The target was the N-terminal MTTase domain of tRNA-2-methylthio-N(6)-dimethylallyladenosine synthase from Christiangramia forsetii.

Target sequence: RKLFIESYGCAMNFSDSEIVASILSKEGFNTTQNLEEADLVLVNTCSIREKAEQTVRKRLEKYNAVKRINPGMKVGVLGCMAERLKDKFLEEEKIVDLVVGPDAYKDLPNLINEVEE

Starting nanobody, numbered sequentially along the chain: QVQLVESGGGLVQAGDSLRLACAASGITSNNYQMGWFRQAPGKEREYIARIDVRDGRTYYADSVKGRYTISRDNAKNTAYLQMNSLKPEDTANYYCAAIVLKERPGYTIIRTYWGQGTQVTVSS

The predicted pose of the binder on its target:
Amino acid sequence: RKLFIESYGCAMNFSDSEIVASILSKEGFNTTQNLEEADLVLVNTCSIREKAEQTVRKRLEKYNAVKRINPGMKVGVLGCMAERLKDKFLEEEKIVDLVVGPDAYKDLPNLINEVEE
Amino acid sequence: QVQLVESGGGLVQAGDSLRLACAASGITSNNYQMGWFRQAPGKEREYIARIDVRDGRTYYADSVKGRYTISRDNAKNTAYLQMNSLKPEDTANYYCAAIVLKERPGYTIIRTYWGQGTQVTVSS
Repeated sequence: RKLFIESYGCAMNFSDSEIVASILSKEGFNTTQNLEEADLVLVNTCSIREKAEQTVRKRLEKYNAVKRINPGMKVGVLGCMAERLKDKFLEEEKIVDLVVGPDAYKDLPNLINEVEE
Repeated sequence: QVQLVESGGGLVQAGDSLRLACAASGITSNNYQMGWFRQAPGKEREYIARIDVRDGRTYYADSVKGRYTISRDNAKNTAYLQMNSLKPEDTANYYCAAIVLKERPGYTIIRTYWGQGTQVTVSS
């Protein structure tokens, strides 16, 4: 399984994304720099600023375009503010399968398996 | 097995009204929303409206606000989309969706189930 993961915001988000990538590598994921081959896309943001939110929404539009070509691809949003943005994802983009805050990153392998089942 | 069955599409003239129905079965959670989307030829699927089955709150895309009304019959597990003052631009395949949420401390899983679609054609 191929993982595409990107982070927006502070350095702590980049460190958290490395931890998440390490957790998923132990569960059989290999990272890719090519979005078109990803089975799982994770975007990490922990900013409540409107500019950071707009950046993530623009990336979700790109993921949506790829998901039309690769319908099995799953999309997750990570970060401390991800739950707050959930309703906006429901209204505009139906590409988000999973929203996970930092306290639940250790559970990601199980959550991803549940999403894929 | 979740199933969504749309009905009520057809050919109408500009200015007419039409009511779509979507009957849901097989959803084992009470935490879900029913929604309507549409897709015109050569265009991307467009969000229209949704209703939360637990509290009845409704939400609308700006493109249809004031002309469309979403409602639900909880006893029948059926969502309705009342479309008024139809325009040729409303011509599309209309899809029902069930958006099932598994909300837990620290995460939410979102599963979206789609119907097969019902065609609405609005002639001038």

All structures and binding effects described here were computed predictions, not measurements.

The first variant carried L101P and I109V in the nanobody's CDR3 loop and gave a large predicted loss. In the starting design, binder Leu101 rested on target Leu90, and binder Ile109 on target Glu114 and Val115. The variant could not be placed reliably on the target, leaving no new contacts to inspect. Proline may have distorted the loop, but the two mutations were not separated. The starting design remained the template for further changes.

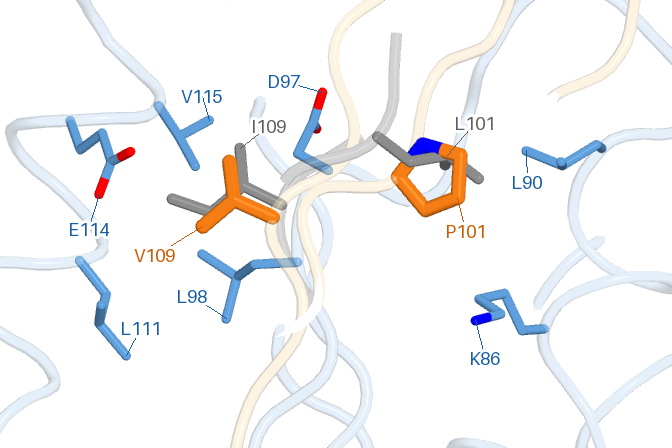
L101P and I109V near target Leu90, Glu114 and Val115, with old side chains in gray, new ones in orange and target residues in blue. Each close-up shows one of several predicted models, with close polar atoms joined by dashes; only those that persist from model to model count as bonds in the text.

Pairing Y59G in CDR2 with T108I in CDR3 left the score essentially unchanged. Binder Tyr59 had only grazed target Glu91, so glycine gave up little. Isoleucine at 108 traded threonine's hydrogen bonds to target Glu83 for packing, while keeping the contact with target Lys86 and the backbone hydrogen bond to Val99. The backbone of binder Tyr107 picked up a bond to Glu83, perhaps compensating. Neither mutation was kept.

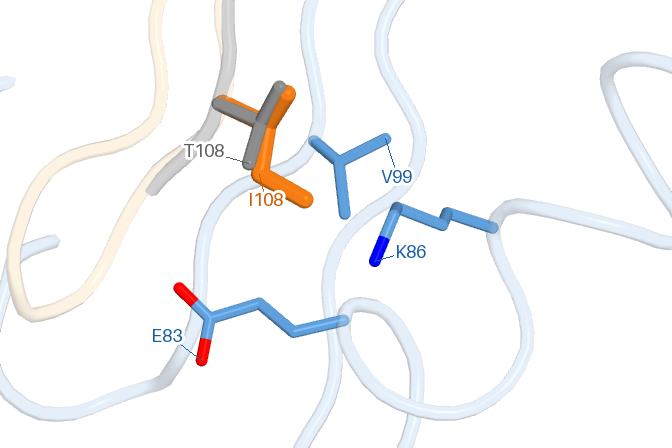
T108I beside target Glu83, Lys86 and Val99.

With G106T and I110T, both in CDR3, the modelled interface deteriorated sharply. Binder Gly106 and Ile110 had made backbone hydrogen bonds with target Gly101 and Asp97, respectively, and the isoleucine also lay against target Leu90 and Val96. No dependable binding arrangement emerged. Crowding at 106 and lost hydrophobic packing at 110 were both plausible causes.

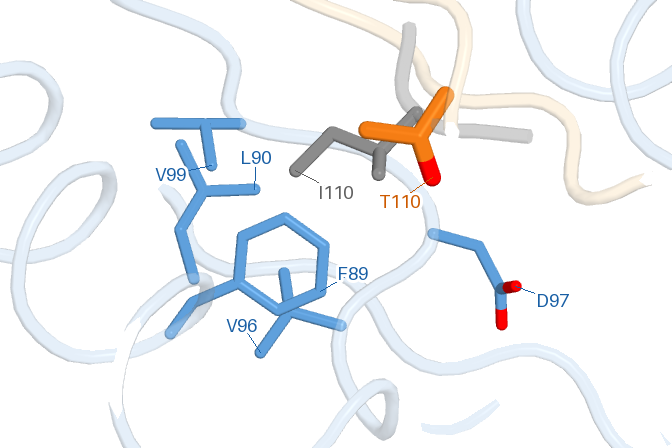
I110T among target Phe89, Leu90, Val96 and Asp97.

Q33H in CDR1, together with Y59G, produced a predicted gain and became the template. Where glutamine had merely brushed target Leu90, histidine packed against it, as a flat ring can on an aliphatic side chain. Position 59 stayed marginal to target Glu91. Elsewhere, binder Thr112 and Trp114 gained contact with target Lys94, while binder Ile110 lost target Val96. The histidine offered the more obvious explanation, though it was not tested alone.

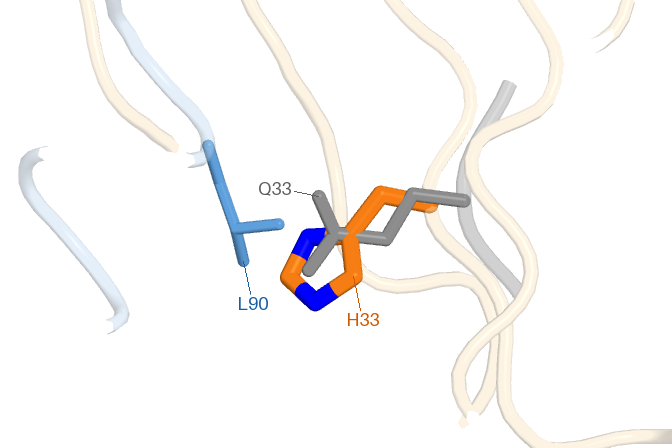
Q33H next to target Leu90.

The next variant combined H33D with T108A and was far inferior to the new template by the score. Aspartate, short and charged, hardly reached the hydrophobic target Leu90. Alanine preserved the backbone bond with target Val99 but gave up threonine's packing on target Lys86. Both mutations removed side-chain contact, so either could have contributed.

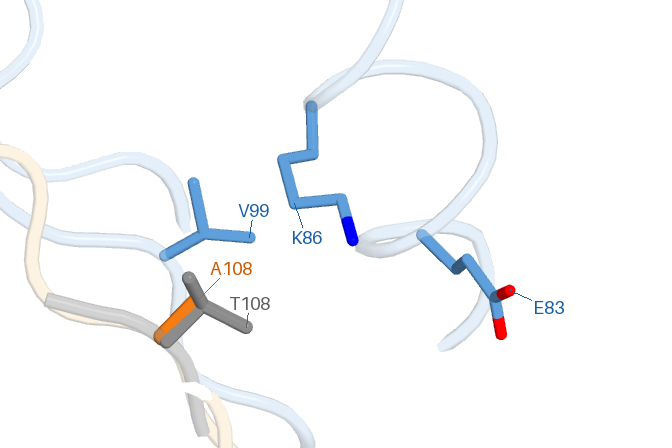
T108A with target Glu83, Lys86 and Val99.

T108Y on its own improved the modelled interface and was carried forward. Tyrosine retained the contact with target Lys86 and the backbone bond with target Val99, and added packing against target Met81 and Val99. Although binder Trp114 lost its contact with target Lys94, the gain suggested that the large ring covered a partly hydrophobic surface beyond threonine's reach.

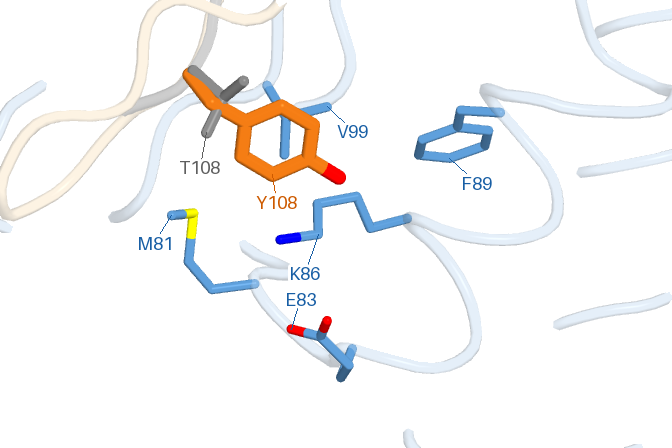
T108Y among target Met81, Lys86, Phe89 and Val99.

R50N in CDR2 brought a predicted loss. Binder Arg50 had formed salt bridges with target Asp87 and Glu91, whereas the shorter, neutral asparagine scarcely met Glu91. The bridge from binder Arg57 to Asp87 disappeared too, as did some CDR3 packing. This acidic patch of the target appeared to favor a long, positively charged side chain at 50, and the arginine stayed.

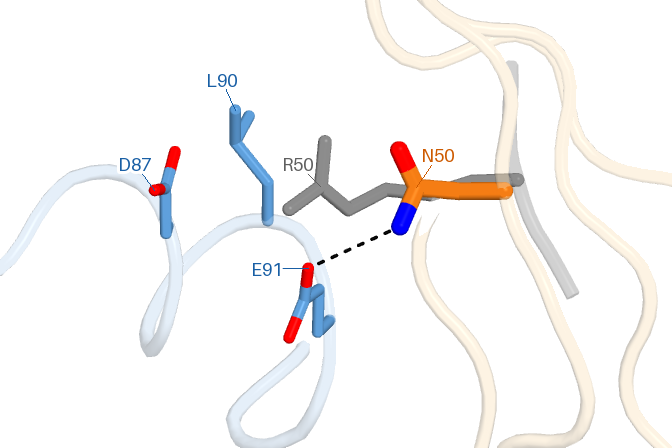
R50N facing target Asp87, Leu90 and Glu91.

H33D was then paired with Y108I, and the predicted loss was large. Aspartate again surrendered most of the contact with target Leu90. Isoleucine held on to target Lys86 and the backbone bond, but lacked tyrosine's packing on target Met81 and Val99. Binder Arg50 also lost its bridge to target Asp87. New contacts from binder Leu101 and Ile110 evidently did not make up the difference.

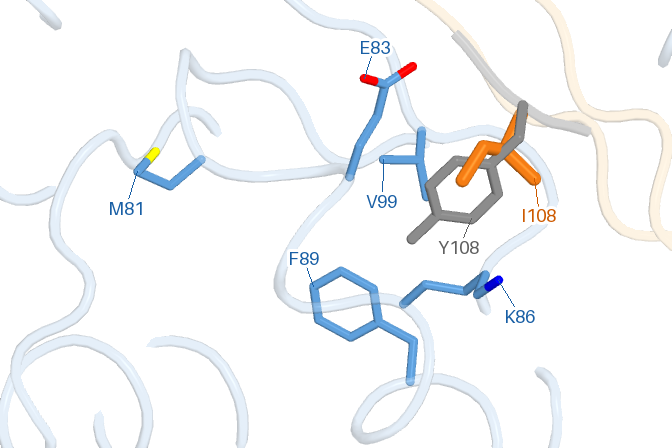
Y108I near target Met81, Lys86 and Val99.

Y107S and Y108Q replaced neighboring CDR3 tyrosines, and the modelled interface deteriorated badly. Serine at 107 still touched target Val100 but no longer Leu111, and glutamine at 108 stopped packing on target Met81 and Val99. Binder Arg104 took over from Lys102 in bridging to target Glu114. Exchanging both rings for smaller polar groups probably left the target's hydrophobic surface poorly covered.

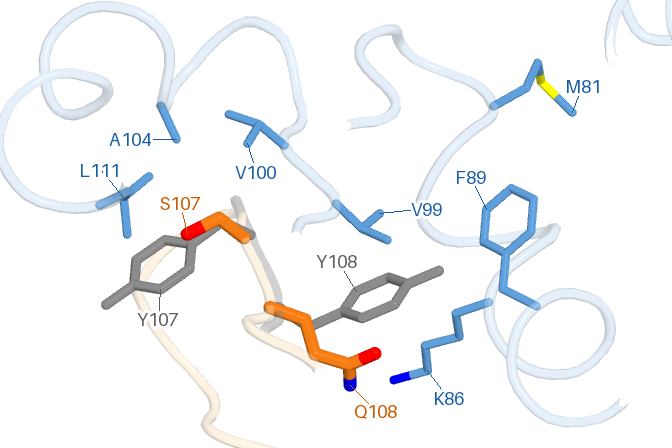
Y107S and Y108Q with target Met81, Val99, Val100 and Leu111.

A variant with N30D in CDR1 and R57T in CDR2 scored about level with the template and was not adopted. Position 30 had no consistent target contact before or after. Threonine at 57 removed a salt bridge to target Asp87, while binder Tyr107 gained packing on target Ala104. Unlike Arg50, the binder's Arg57 seemed dispensable, a reminder that salt bridges to the same residue need not be equally valuable.

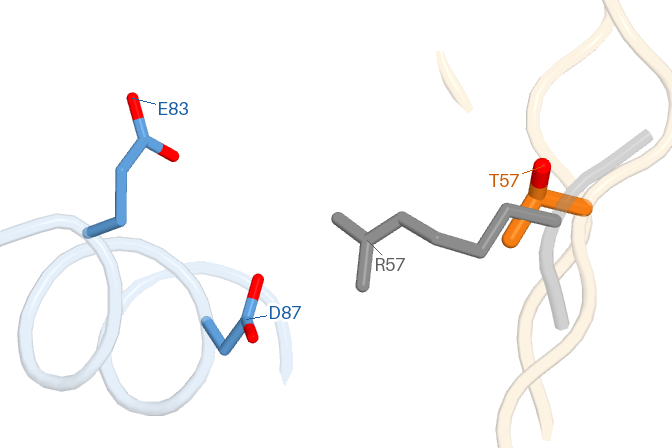
R57T near target Glu83 and Asp87.

G106S with Y107L was inferior by the score. Serine kept the backbone hydrogen bond to target Gly101. Leucine packed on target Ala104 and Leu111, where tyrosine had covered Val100 and Leu111, and the adjacent binder Tyr108 lost target Met81. Either the change from ring to branched side chain or the added bulk at 106 may have shifted this stretch of the loop.

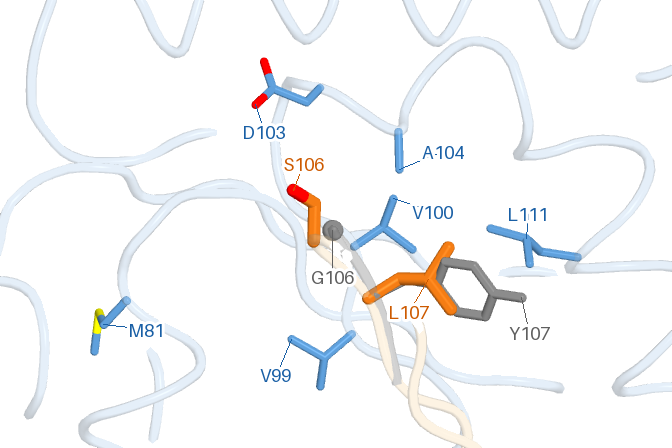
G106S and Y107L beside target Met81, Val100, Ala104 and Leu111.

The single mutation I109F led to a predicted loss. Phenylalanine actually touched more of the target, adding Leu98 and Leu111 to isoleucine's partners, Glu114 and Val115. Around it, however, binder Lys102, Tyr108 and Ile110 lost their packing on target Glu114, Met81 and Leu90, respectively. The bigger side chain apparently won its contacts at its neighbors' expense.

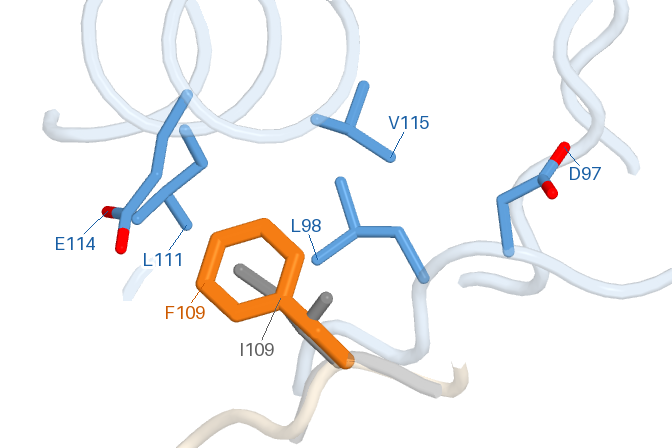
I109F among target Leu98, Leu111, Glu114 and Val115.

When R57N was combined with I109T, the modelled interface deteriorated. Asparagine gave up the salt bridge to target Asp87. Threonine, branched like isoleucine but smaller and more polar, contacted target Leu98 and Val115 and no longer Glu114. Binder Tyr108 again lost target Met81, and framework Glu44 lost its bridge to target Arg68. The earlier tolerance at 57 made position 109 the likelier cause, without proving it.

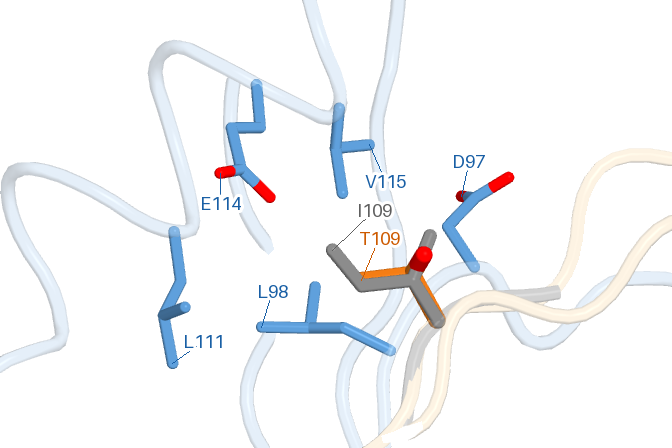
I109T with target Leu98, Glu114 and Val115.

I109N, tested alone, was also inferior to the template by the score. Like threonine, asparagine touched target Leu98 and Val115 but not Glu114. Binder Arg111 lost its hydrogen bond to the backbone of target Glu114, and binder Tyr108 came off target Met81. New polar contacts to Glu114 from binder Arg104 and Tyr107 did not rescue the variant. Isoleucine's size and nonpolar shape seemed to seat the surrounding loop best.

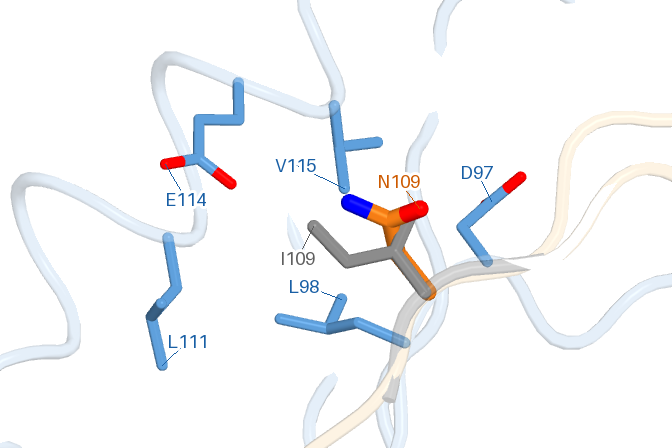
I109N beside target Leu98, Glu114 and Val115.

R57T together with G59Y, which restored the original tyrosine, yielded a predicted gain and became the template. The contacts did not readily explain it. Threonine lost the bridge to target Asp87, and tyrosine, like glycine, only skimmed target Glu91. Meanwhile, binder Trp114 replaced binder Ile99 against target Lys94. Neither mutation could be credited alone.

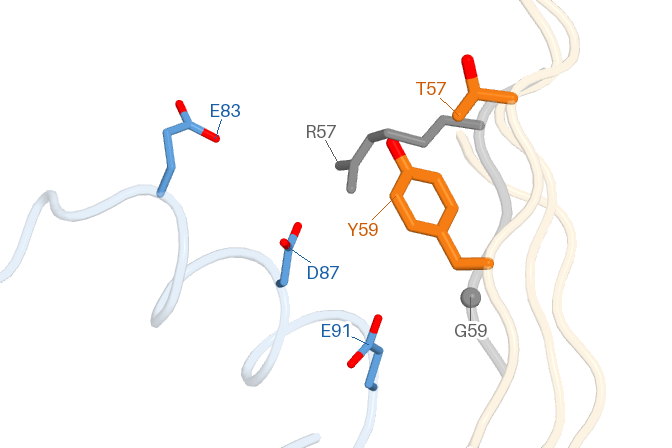
R57T and G59Y near target Glu83, Asp87 and Glu91.

On this template, Y59D and I110Y caused a large predicted loss. Aspartate put a negative charge close to target Glu91, where repulsion would be expected, and binder Arg50 lost its bridge to target Asp87. Tyrosine at 110 kept isoleucine's contacts, added packing on target Asp97 and Val99, and hydrogen-bonded to the backbone of target Lys86. Yet binder Leu101 and Tyr108 lost target Leu90 and Met81, respectively, so extra bulk may have compounded the charge mismatch.

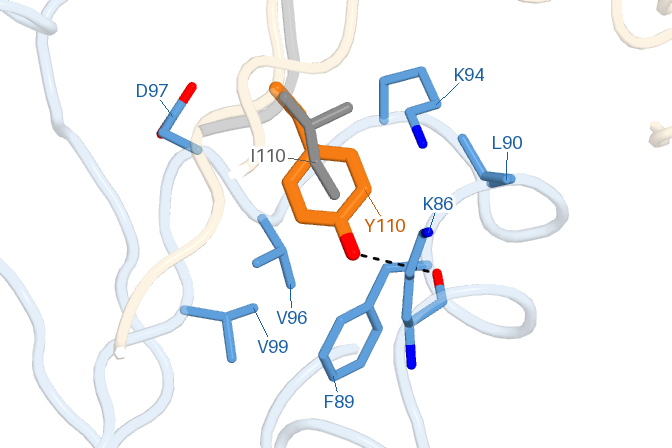
I110Y among target Lys86, Phe89, Leu90, Asp97 and Val99.

A variant carrying Y108L and R111H in CDR3 was far inferior by the score. Leucine kept both the packing and the backbone bond with target Val99, but reached neither Met81 nor Lys86. Histidine at 111 lay against target Val115 instead of bonding to the backbone of Glu114, and binder Ile110 lost target Phe89. Both replacements were shorter than the originals, and lost reach at either site could have mattered.

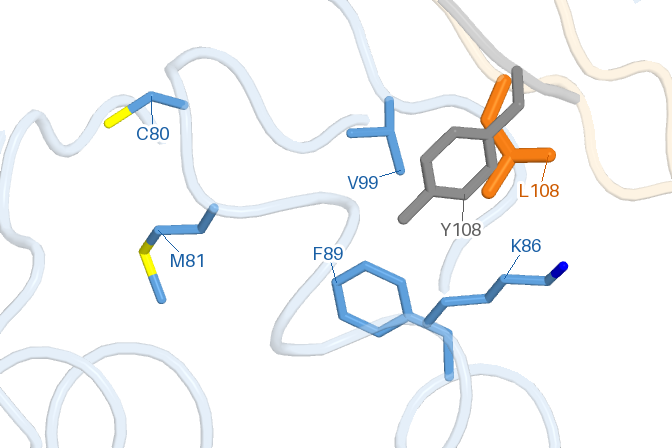
Y108L with target Met81, Lys86, Phe89 and Val99.

With Y107D alone, the modelled interface deteriorated severely. Aspartate still contacted target Val100 and Leu111 but lost Ala104, and binder Tyr108 slipped off target Met81. The likely problem was chemical: a carboxylate, which prefers water, now sat against nonpolar side chains that an aromatic ring had covered.

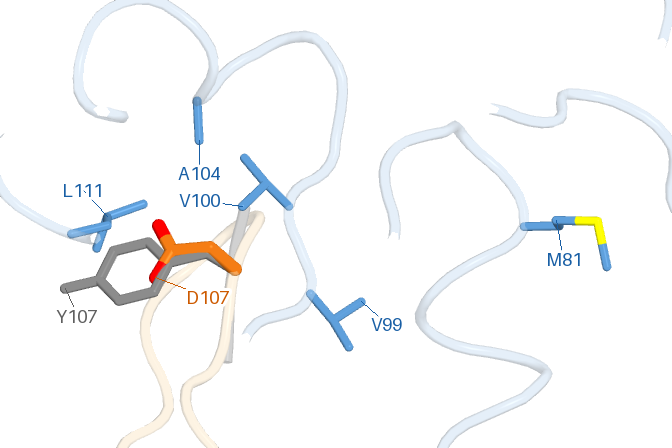
Y107D against target Val100, Ala104 and Leu111, with Met81 also drawn.

The best design overall was the template established by R57T and G59Y. With position 59 back to tyrosine, it differed from the starting nanobody by Q33H, R57T and T108Y. It was far superior to the start by the score, and its interface was predicted with confidence.

Final sequence: QVQLVESGGGLVQAGDSLRLACAASGITSNNYHMGWFRQAPGKEREYIARIDVRDGTTYYADSVKGRYTISRDNAKNTAYLQMNSLKPEDTANYYCAAIVLKERPGYYIIRTYWGQGTQVTVSS

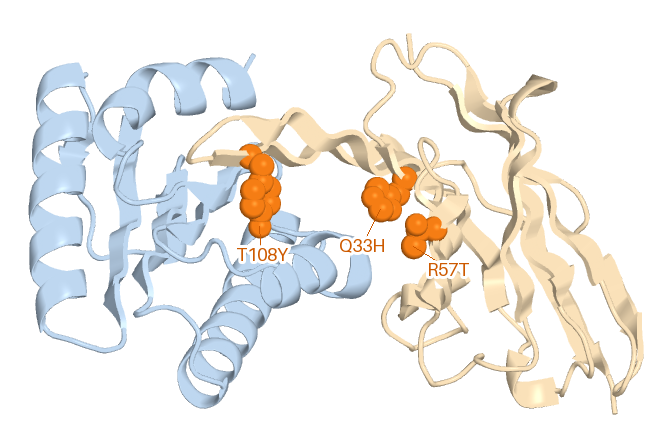
The final complex, with the target in pale blue, the binder in pale orange and the Q33H, R57T and T108Y side chains as orange spheres.

The predictions favored a binder built around CDR3 residues 106 to 110, with Gly106, Tyr108 and Ile110 making backbone hydrogen bonds to target Gly101, Val99 and Asp97. Along that stretch they preferred tyrosine at 107, over target Val100, Ala104 and Leu111, and at 108, over target Met81, Lys86 and Val99. Medium-sized hydrophobic side chains completed it, with binder Ile109 against target Glu114 and Val115 and binder Ile110 against target Phe89 and Leu90.

Around this core, the favored design placed binder Arg50 opposite target Asp87 and Glu91, and binder His33 and Leu101 on target Leu90. Binder Lys102 and Arg111 engaged target Glu114, and binder Glu103 paired with target Lys86, while position 57 needed no charge. The evidence was firmest at binder positions 50, 107, 108 and 109, which were mutated singly. The predictions argued against removing Arg50, shrinking the paired tyrosines, making 109 polar or bulkier, and putting aspartate on hydrophobic surface. More tentatively, they disfavored an acid beside target Glu91 and changes to the loop at 101, 106 or 110. Added bulk was favored where it reached new surface and left the neighboring CDR3 contacts in place.